Student: The target is a WYL domain-containing protein from unclassified Candidatus Bipolaricaulota, possibly just one domain: MYQEIREPIDALVIYRRGAPHPLLRSFRWKQHRYDVTETNLVHPKRVGETVILCYAVSCGSDHFDIRFDTSRNQWRLEALDTSR

The starting binder is a nanobody: QVQLQESGGGLVQPGGSLRLSCIASGRTDSLDYTGWFRQVPGKERTFVSGIGLDDGSTYYVNSVKGRFTISRDRAKNTVYLQMNSLKPEDTAVYYCAAKDSRGIRPYWGQGTQVTVSS

Structure prediction before any mutation:
């Protein structure tokens, strides 16, 4: 089931030397930690004068649209979809 | 849904050129992004270039800037990657990816091999 959320989240990320974007390891939403099991796609998107990094990730069978605002250093959960 | 078909890969000498094509079919009218990724055996897929389908904005990884150009033909639902000045390090399987405006589950093509060798 698809749900738009649009909320800030806490994120655990790894910055690797030379990588084009941060690696999202896990995030916390509604007091629950979600461990990323697969990063399916990361792509930039220009919004105004900032670049947002759009992460399509899986946590088990659930799918998440996570956004990283590169200007504000903010992580947000944009939407989720259960695997059904 | 959406199917993506890559073409245009092949064997080319260093300094040569290739043009990759990614043709989208199915319910393509909600797609808002198409990008090219590449993969060397034993490593993860990495971003090469992308284009926002709503605003035409283009994106490149630093190692290909000035050598690769992404473009689109809306009438044919096709995104191109013109690859000039090819180097051996560009050798990889190149994959096309697209996503719709909801951004949850991307679509991927089957990949096309690019080999740059003397």
């Amino acid at each position: 089931m698809y749900q738009e959320i649009r909320e800030p989240i806490d994120a655990l990320v790894i910055y690797r030397r030379g990588a084009p974007h941060p690696l999202l390891r896990s995030f916390r939403w509604k007091q629950h930690r979600y461990d990323v099991t697969e990063t399916n796609l990361v792509h930039p998107k220009r919004v105004g004068e900032t670049v947002i990094l759009c992460y399509a990730v899986s946590c088990g069978s659930d799918h998440f649209d996570i956004r990283f605002d590169t200007s504000r250093n903010q992580w947000r959960l944009e939407a989720l979809d259960t695997s059904r | 849904q959406v199917q993506l078909q890559e073409s245009g890969g092949g064997l080319v000498q260093p300094g040569g050129s290739l043009r990759l094509s990614c043709i989208a079919s199915g319910r393509t009218d909600s797609l808002d992004y198409t990008g090219w990724f590449r993969q060397v055996p034993g490593k993860e897929r990495t971003f090469v270039s992308g284009i926002g389908l709503d605003d035409g904005s283009t994106y490149y990884v630093n190692s290909v800037k000035g050598r690769f150009t992404i473009s689109r033909d809306r009438a044919k639902n096709t995104v191109y990657l013109q690859m000039n000045s090819l180097k051996p390090e560009d050798t990889a399987v190149y994959y096309c990816a697209a996503k719709d405006s909801r951004g949850i589950r991307p679509y991927w093509g089957q990949g096309t091999q690019v080999t740059v060798s003397s």

Where do they meet?

Tutor: Mainly on the target's strands, around N40 to R46, H63 to D65, A79 to D81, and Y2. Numbering is sequential along each chain, not by an antibody scheme. Every structure and binding effect here is computed rather than measured.

Student: The first step is Y59→G in CDR2. The tyrosine rests against target P44 and K45 and hydrogen-bonds to the backbone of R46.

Tutor: It is predicted to impair binding severely. No reliable pose emerges, probably because glycine leaves that stretch uncovered.

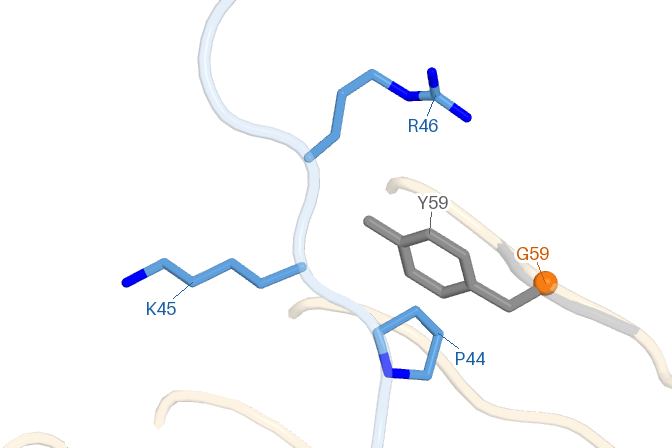
Y59→G laid onto the earlier pose near target P44, K45 and R46, with the old side chain gray, the new orange and the target blue. Only one of the repeated predictions is pictured each time, with dashes for its possible hydrogen bonds; the text goes by what most predictions agree on, which may be fewer bonds.

Student: What about Y33→S in CDR1, where the ring lies against target H43?

Tutor: That is a much poorer predicted binder, with no dependable pose. Serine may be too short to engage the histidine.

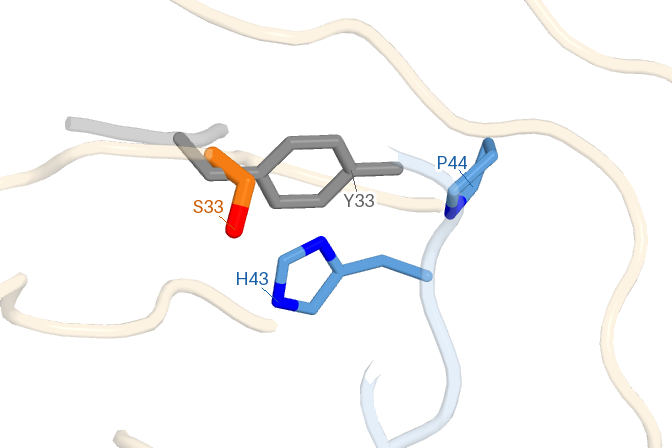
Y33→S beside target H43 and P44.

Student: And R102→K in CDR3? The arginine touches target Y2.

Tutor: The predicted effect is neutral. Lysine keeps that contact, so either long, positive side chain seems adequate. The start remains the incumbent, our best design so far.

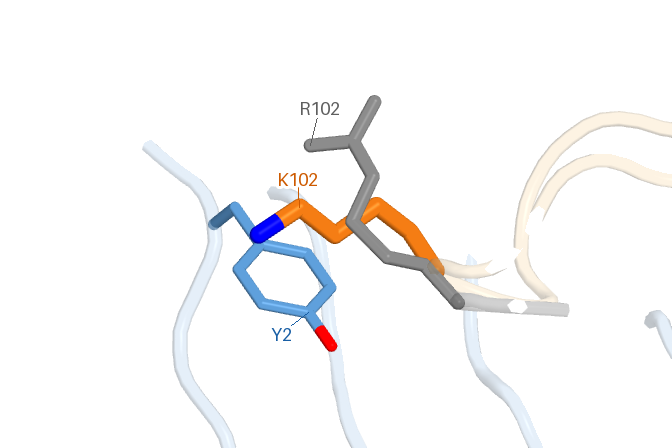
R102→K beside target Y2.

Student: Next is K99→R/I104→V in CDR3. The lysine contacts target L41 and H43, near the like-charged R67. The isoleucine touches target Y2, H63, F64, D65, A79 and L80.

Tutor: The pair is predicted to be tolerated, without gain. Arginine adds hydrogen bonds to target H43 and the Y55 backbone, plus a salt bridge to D65, while valine loses F64 and D65. The changes may cancel.

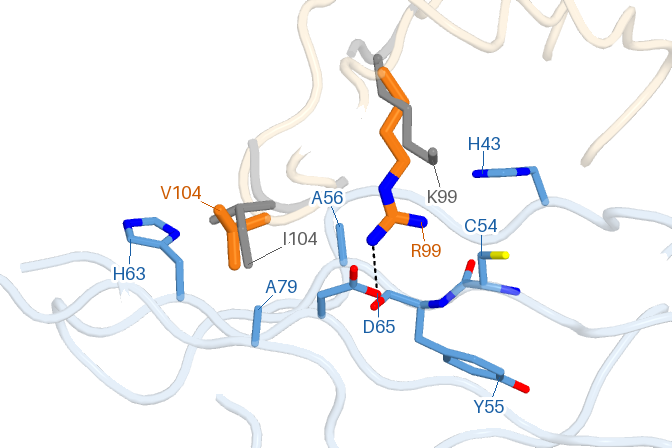
K99→R/I104→V among target H43, Y55, A56, H63, D65 and A79.

Student: Suppose Y59→R replaces the tyrosine lying along target P44 to R46?

Tutor: It is predicted to bind more weakly. Arginine reaches target P44 and V51, but loses the backbone hydrogen bond and brings positive charge near R46, which probably repels it.

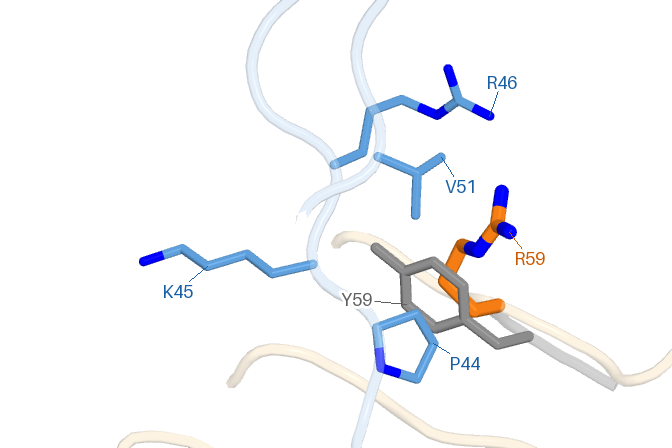
Y59→R near target P44, K45, R46 and V51.

Student: What does K99→S do, removing the lysine from target L41 and H43?

Tutor: It is predicted to improve binding and becomes the incumbent. Serine hydrogen-bonds to target H43, and the charge clash with R67 disappears. Its small size may also help, as binder P106 now reaches target A56.

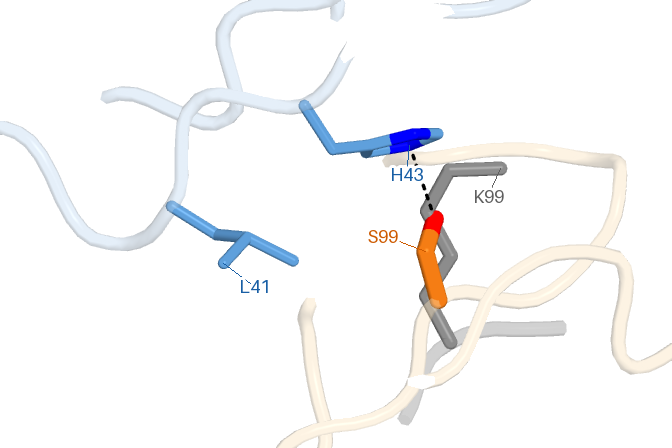
K99→S beside target L41 and H43.

Student: Then S99→L/R102→K, replacing that serine on target H43 and the arginine on target Y2?

Tutor: The predicted effect is strongly negative. Leucine touches target L41 and H43 but cannot hydrogen-bond, while lysine still meets Y2. Since R102→K alone was neutral earlier, leucine is the likelier cause.

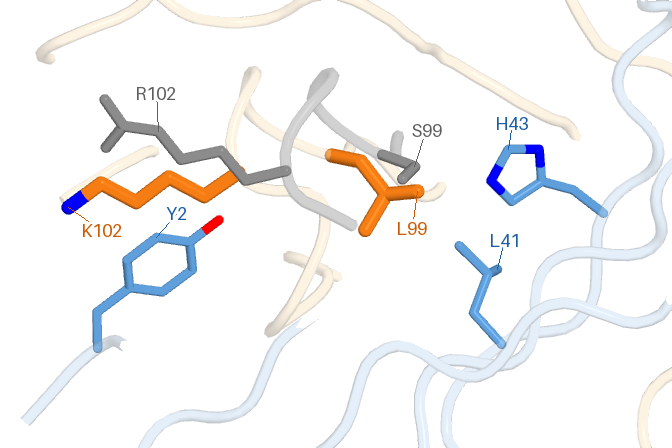
S99→L/R102→K near target Y2, L41 and H43.

Student: How about Y33→D/P106→A? The tyrosine now covers target H43 and P44, and the CDR3 proline touches target N40, L41 and A56.

Tutor: This is a better predicted binder, and both mutations carry forward. Aspartate forms a salt bridge with target K45 and hydrogen-bonds to H43, which binder S99 releases. Alanine keeps target N40 and L41. The polar pairing may help, but neither mutation can be credited separately.

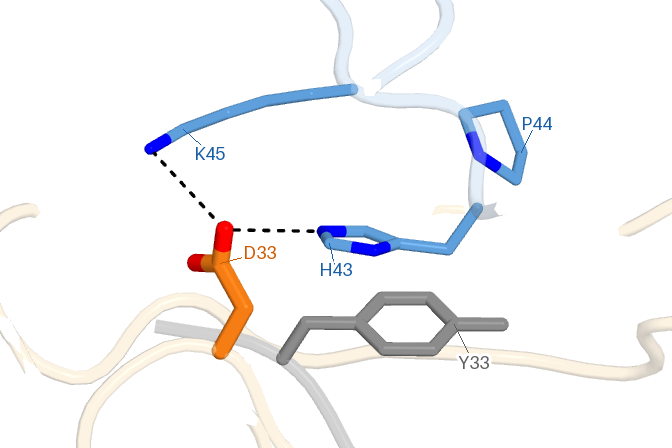
Y33→D beside target H43, P44 and K45.

Student: Now G103→N/R105→G in CDR3. The glycine grazes target A56, F64 and D65, while the arginine hydrogen-bonds to target H63 and pairs with D81.

Tutor: Together they are predicted to be highly damaging. The pose moves, both new residues hardly reach the target, and binder D33 loses target K45. Removing arginine's anchor could explain this, though asparagine may contribute.

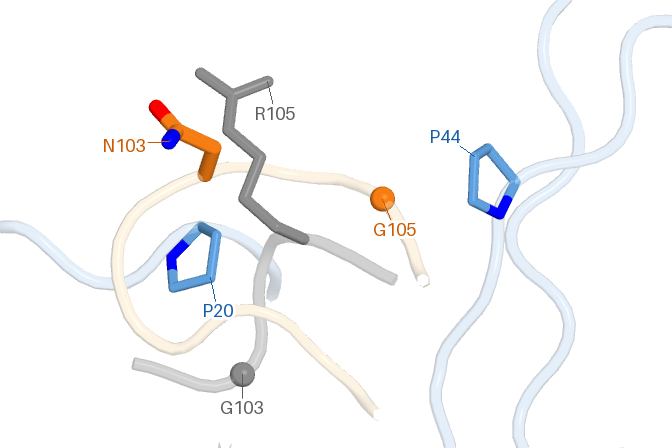
G103→N/R105→G near target P20 and P44, with the old binder laid onto the new pose.

Student: What if R105→Y alone replaces the arginine at target H63 and D81?

Tutor: It is predicted to bind far more weakly. The binder shifts, tyrosine lands on target H43, and binder D33 loses its hold there. The charge pair with D81 apparently helps position the loop.

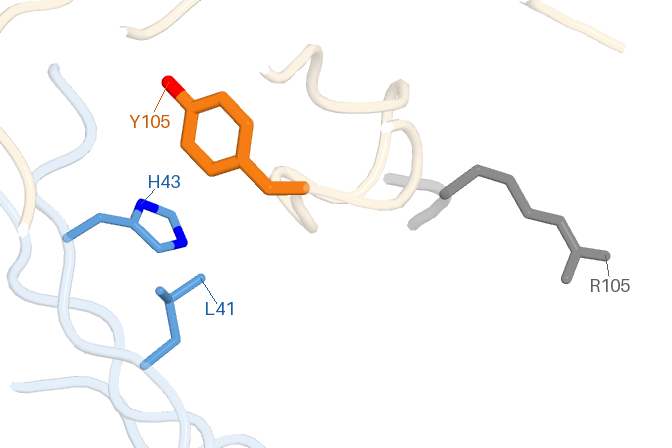
R105→Y near target L41 and H43, with the old binder laid onto the new pose.

Student: And T34→I, at a CDR1 position with no consistent target contact?

Tutor: The predicted effect is negative. Isoleucine makes no lasting contact either, but neighboring D33 loses its hydrogen bond to target H43, suggesting an indirect disturbance.

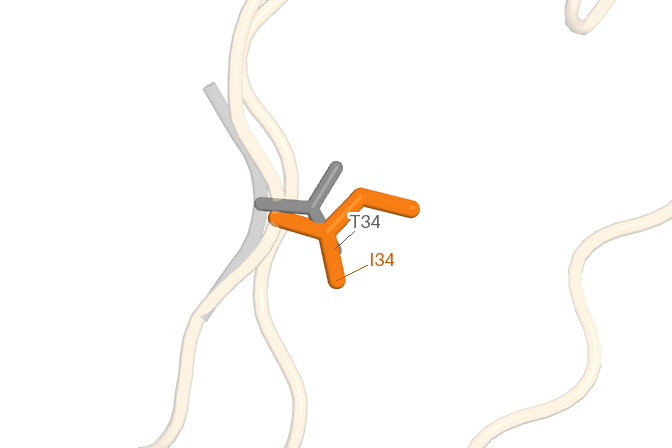
T34→I, with no target residue close enough to draw.

Student: What about G103→Q, where glycine only brushes target A56, F64 and D65?

Tutor: That is a poorer predicted binder. Glutamine finds no stable partner, and the contacts don't explain the decline. The loop may need glycine's flexibility.

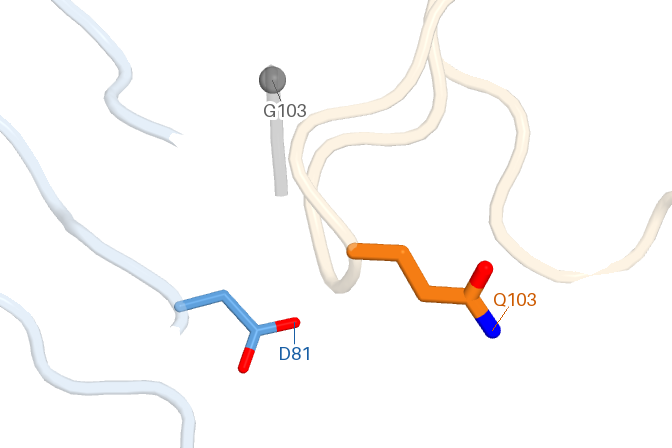
G103→Q near target D81, with the old binder laid onto the new pose.

Student: Next is D33→T. The aspartate hydrogen-bonds to target H43 and pairs with K45.

Tutor: It is predicted to impair binding greatly. Threonine still touches H43 but forms neither bond. Binder D32 picks up target K45, apparently without compensating.

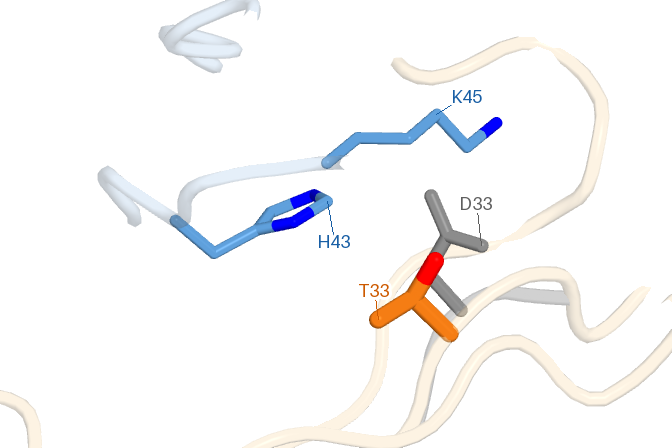
D33→T beside target H43 and K45.

Student: And D33→E/R105→Y, changing both the aspartate at target H43 and K45 and the arginine at target H63 and D81?

Tutor: The result is a far poorer predicted binder. Glutamate keeps the K45 salt bridge but loses H43, and tyrosine moves onto target L41 and H43 as the pose shifts. R105→Y was already very costly alone, so glutamate's own effect is unclear.

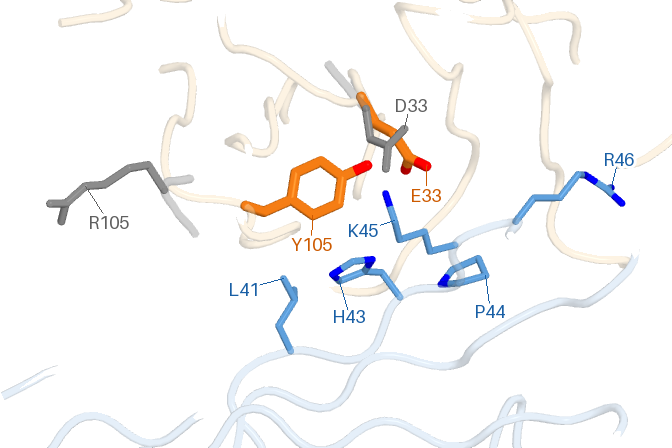
D33→E/R105→Y near target L41, H43, P44, K45 and R46, with the old binder laid onto the new pose.

Student: What does D33→W do in place of aspartate's bonds to target H43 and K45?

Tutor: It is predicted to be advantageous and becomes the incumbent. Tryptophan hydrogen-bonds to H43 and lies against both it and target L41. That broader coverage seems to outweigh the lost salt bridge.

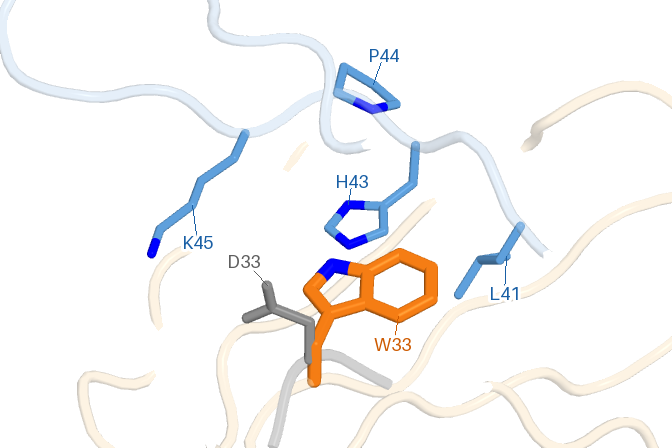
D33→W among target L41, H43, P44 and K45.

Student: How does R105→Y fare in this background? Arginine still touches target H63 and pairs with D81.

Tutor: It is predicted to be very damaging. Tyrosine stays against H63 and even hydrogen-bonds to D81, which suggests that a neutral donor cannot replace the positive charge.

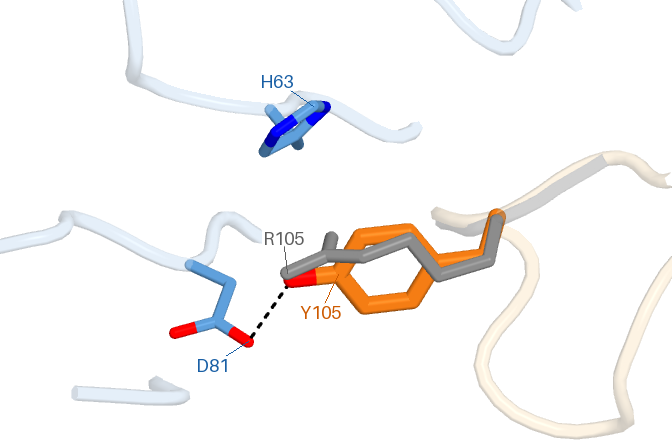
R105→Y beside target H63 and D81.

Student: Then A106→D, where alanine sits against target N40 and L41?

Tutor: Binding is predicted to be much weaker. Aspartate keeps both contacts, but salt bridges vanish between binder R105 and target D81, and between binder E44 and target R16. A charge beside hydrophobic L41 probably unsettles the interface.

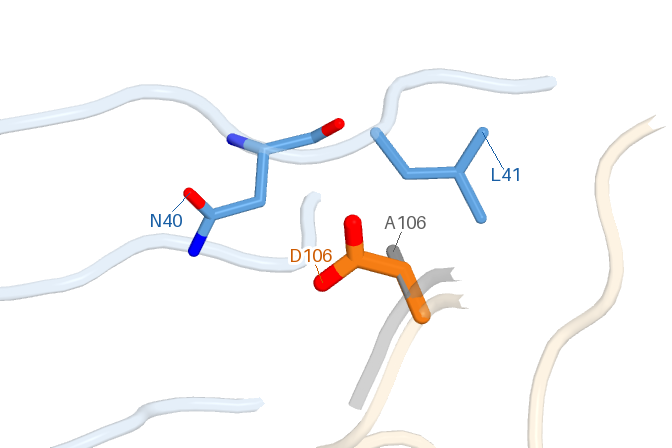
A106→D beside target N40 and L41.

Student: What about W33→Q? The tryptophan covers target L41 and H43, hydrogen-bonding to the latter.

Tutor: The predicted effect is sharply negative, and no trustworthy pose remains. Glutamine can hydrogen-bond, but it offers neither a ring nor a negative charge, which may be why.

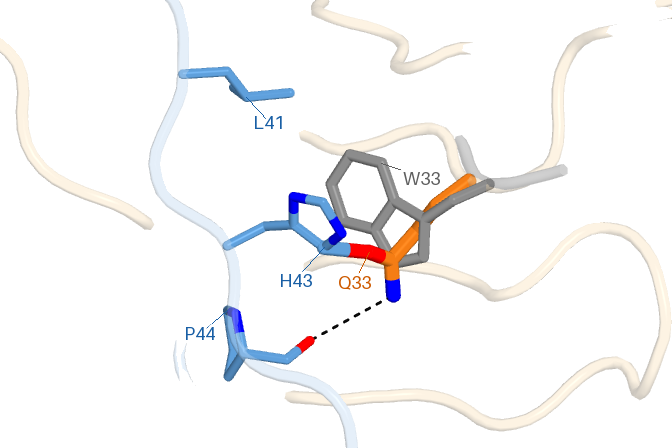
W33→Q near target L41, H43 and P44.

Student: And R105→Y/A106→L, replacing the arginine at target H63 and D81 and the alanine at target N40 and L41?

Tutor: They are predicted to impair binding drastically, leaving no convincing pose. Losing arginine could suffice, so leucine cannot be judged separately.

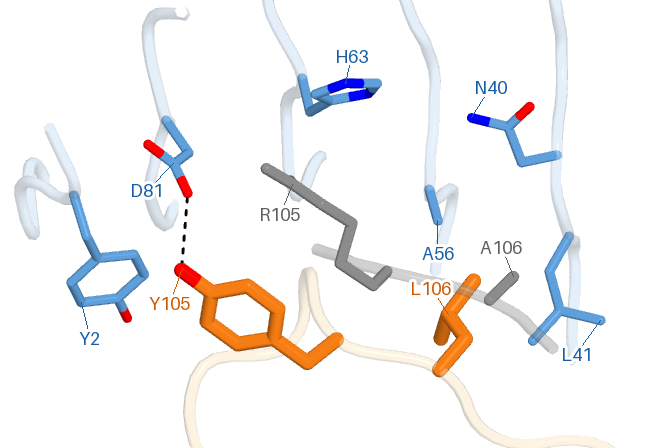
R105→Y/A106→L near target Y2, N40, L41, A56, H63 and D81.

Student: Which design comes out best overall?

Tutor: The one carrying Y33→W/K99→S/P106→A. It is a far better predicted binder than the start, with a confidently modelled interface: QVQLQESGGGLVQPGGSLRLSCIASGRTDSLDWTGWFRQVPGKERTFVSGIGLDDGSTYYVNSVKGRFTISRDRAKNTVYLQMNSLKPEDTAVYYCAASDSRGIRAYWGQGTQVTVSS

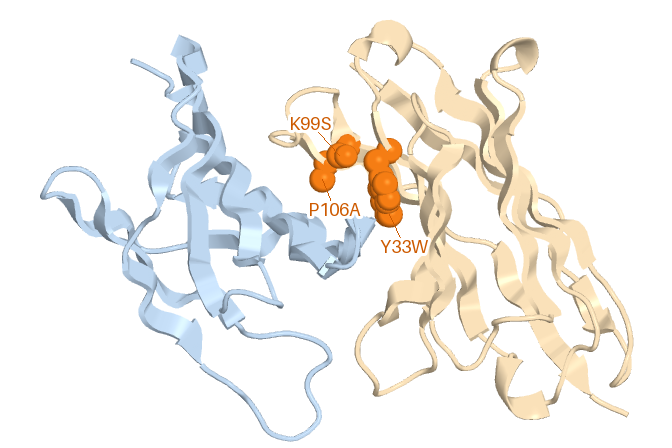
The final complex, with the target pale blue, the binder pale orange and side chains that differ from the start as orange spheres.

Student: So what does this target want from a binder?

Tutor: The predictions favor aromatic cover over target L41, H43 and P44, supplied by binder W33, F37, F47, Y59 and W108. Position 33 does best with a large ring that also hydrogen-bonds to H43, though aspartate paired with target K45 is an alternative. Position 59 prefers tyrosine to glycine or arginine.

In CDR3, they favor arginine at 105 opposite target D81, small polar serine at 99, glycine at 103 and an uncharged residue such as alanine at 106. Hydrophobic I104 covers target Y2, H63 and L80, and position 102 accepts arginine or lysine.

They argue against serine, threonine or glutamine at 33, isoleucine at 34, probably leucine at 99, negative charge at 106, and giving up the positive charge at 105.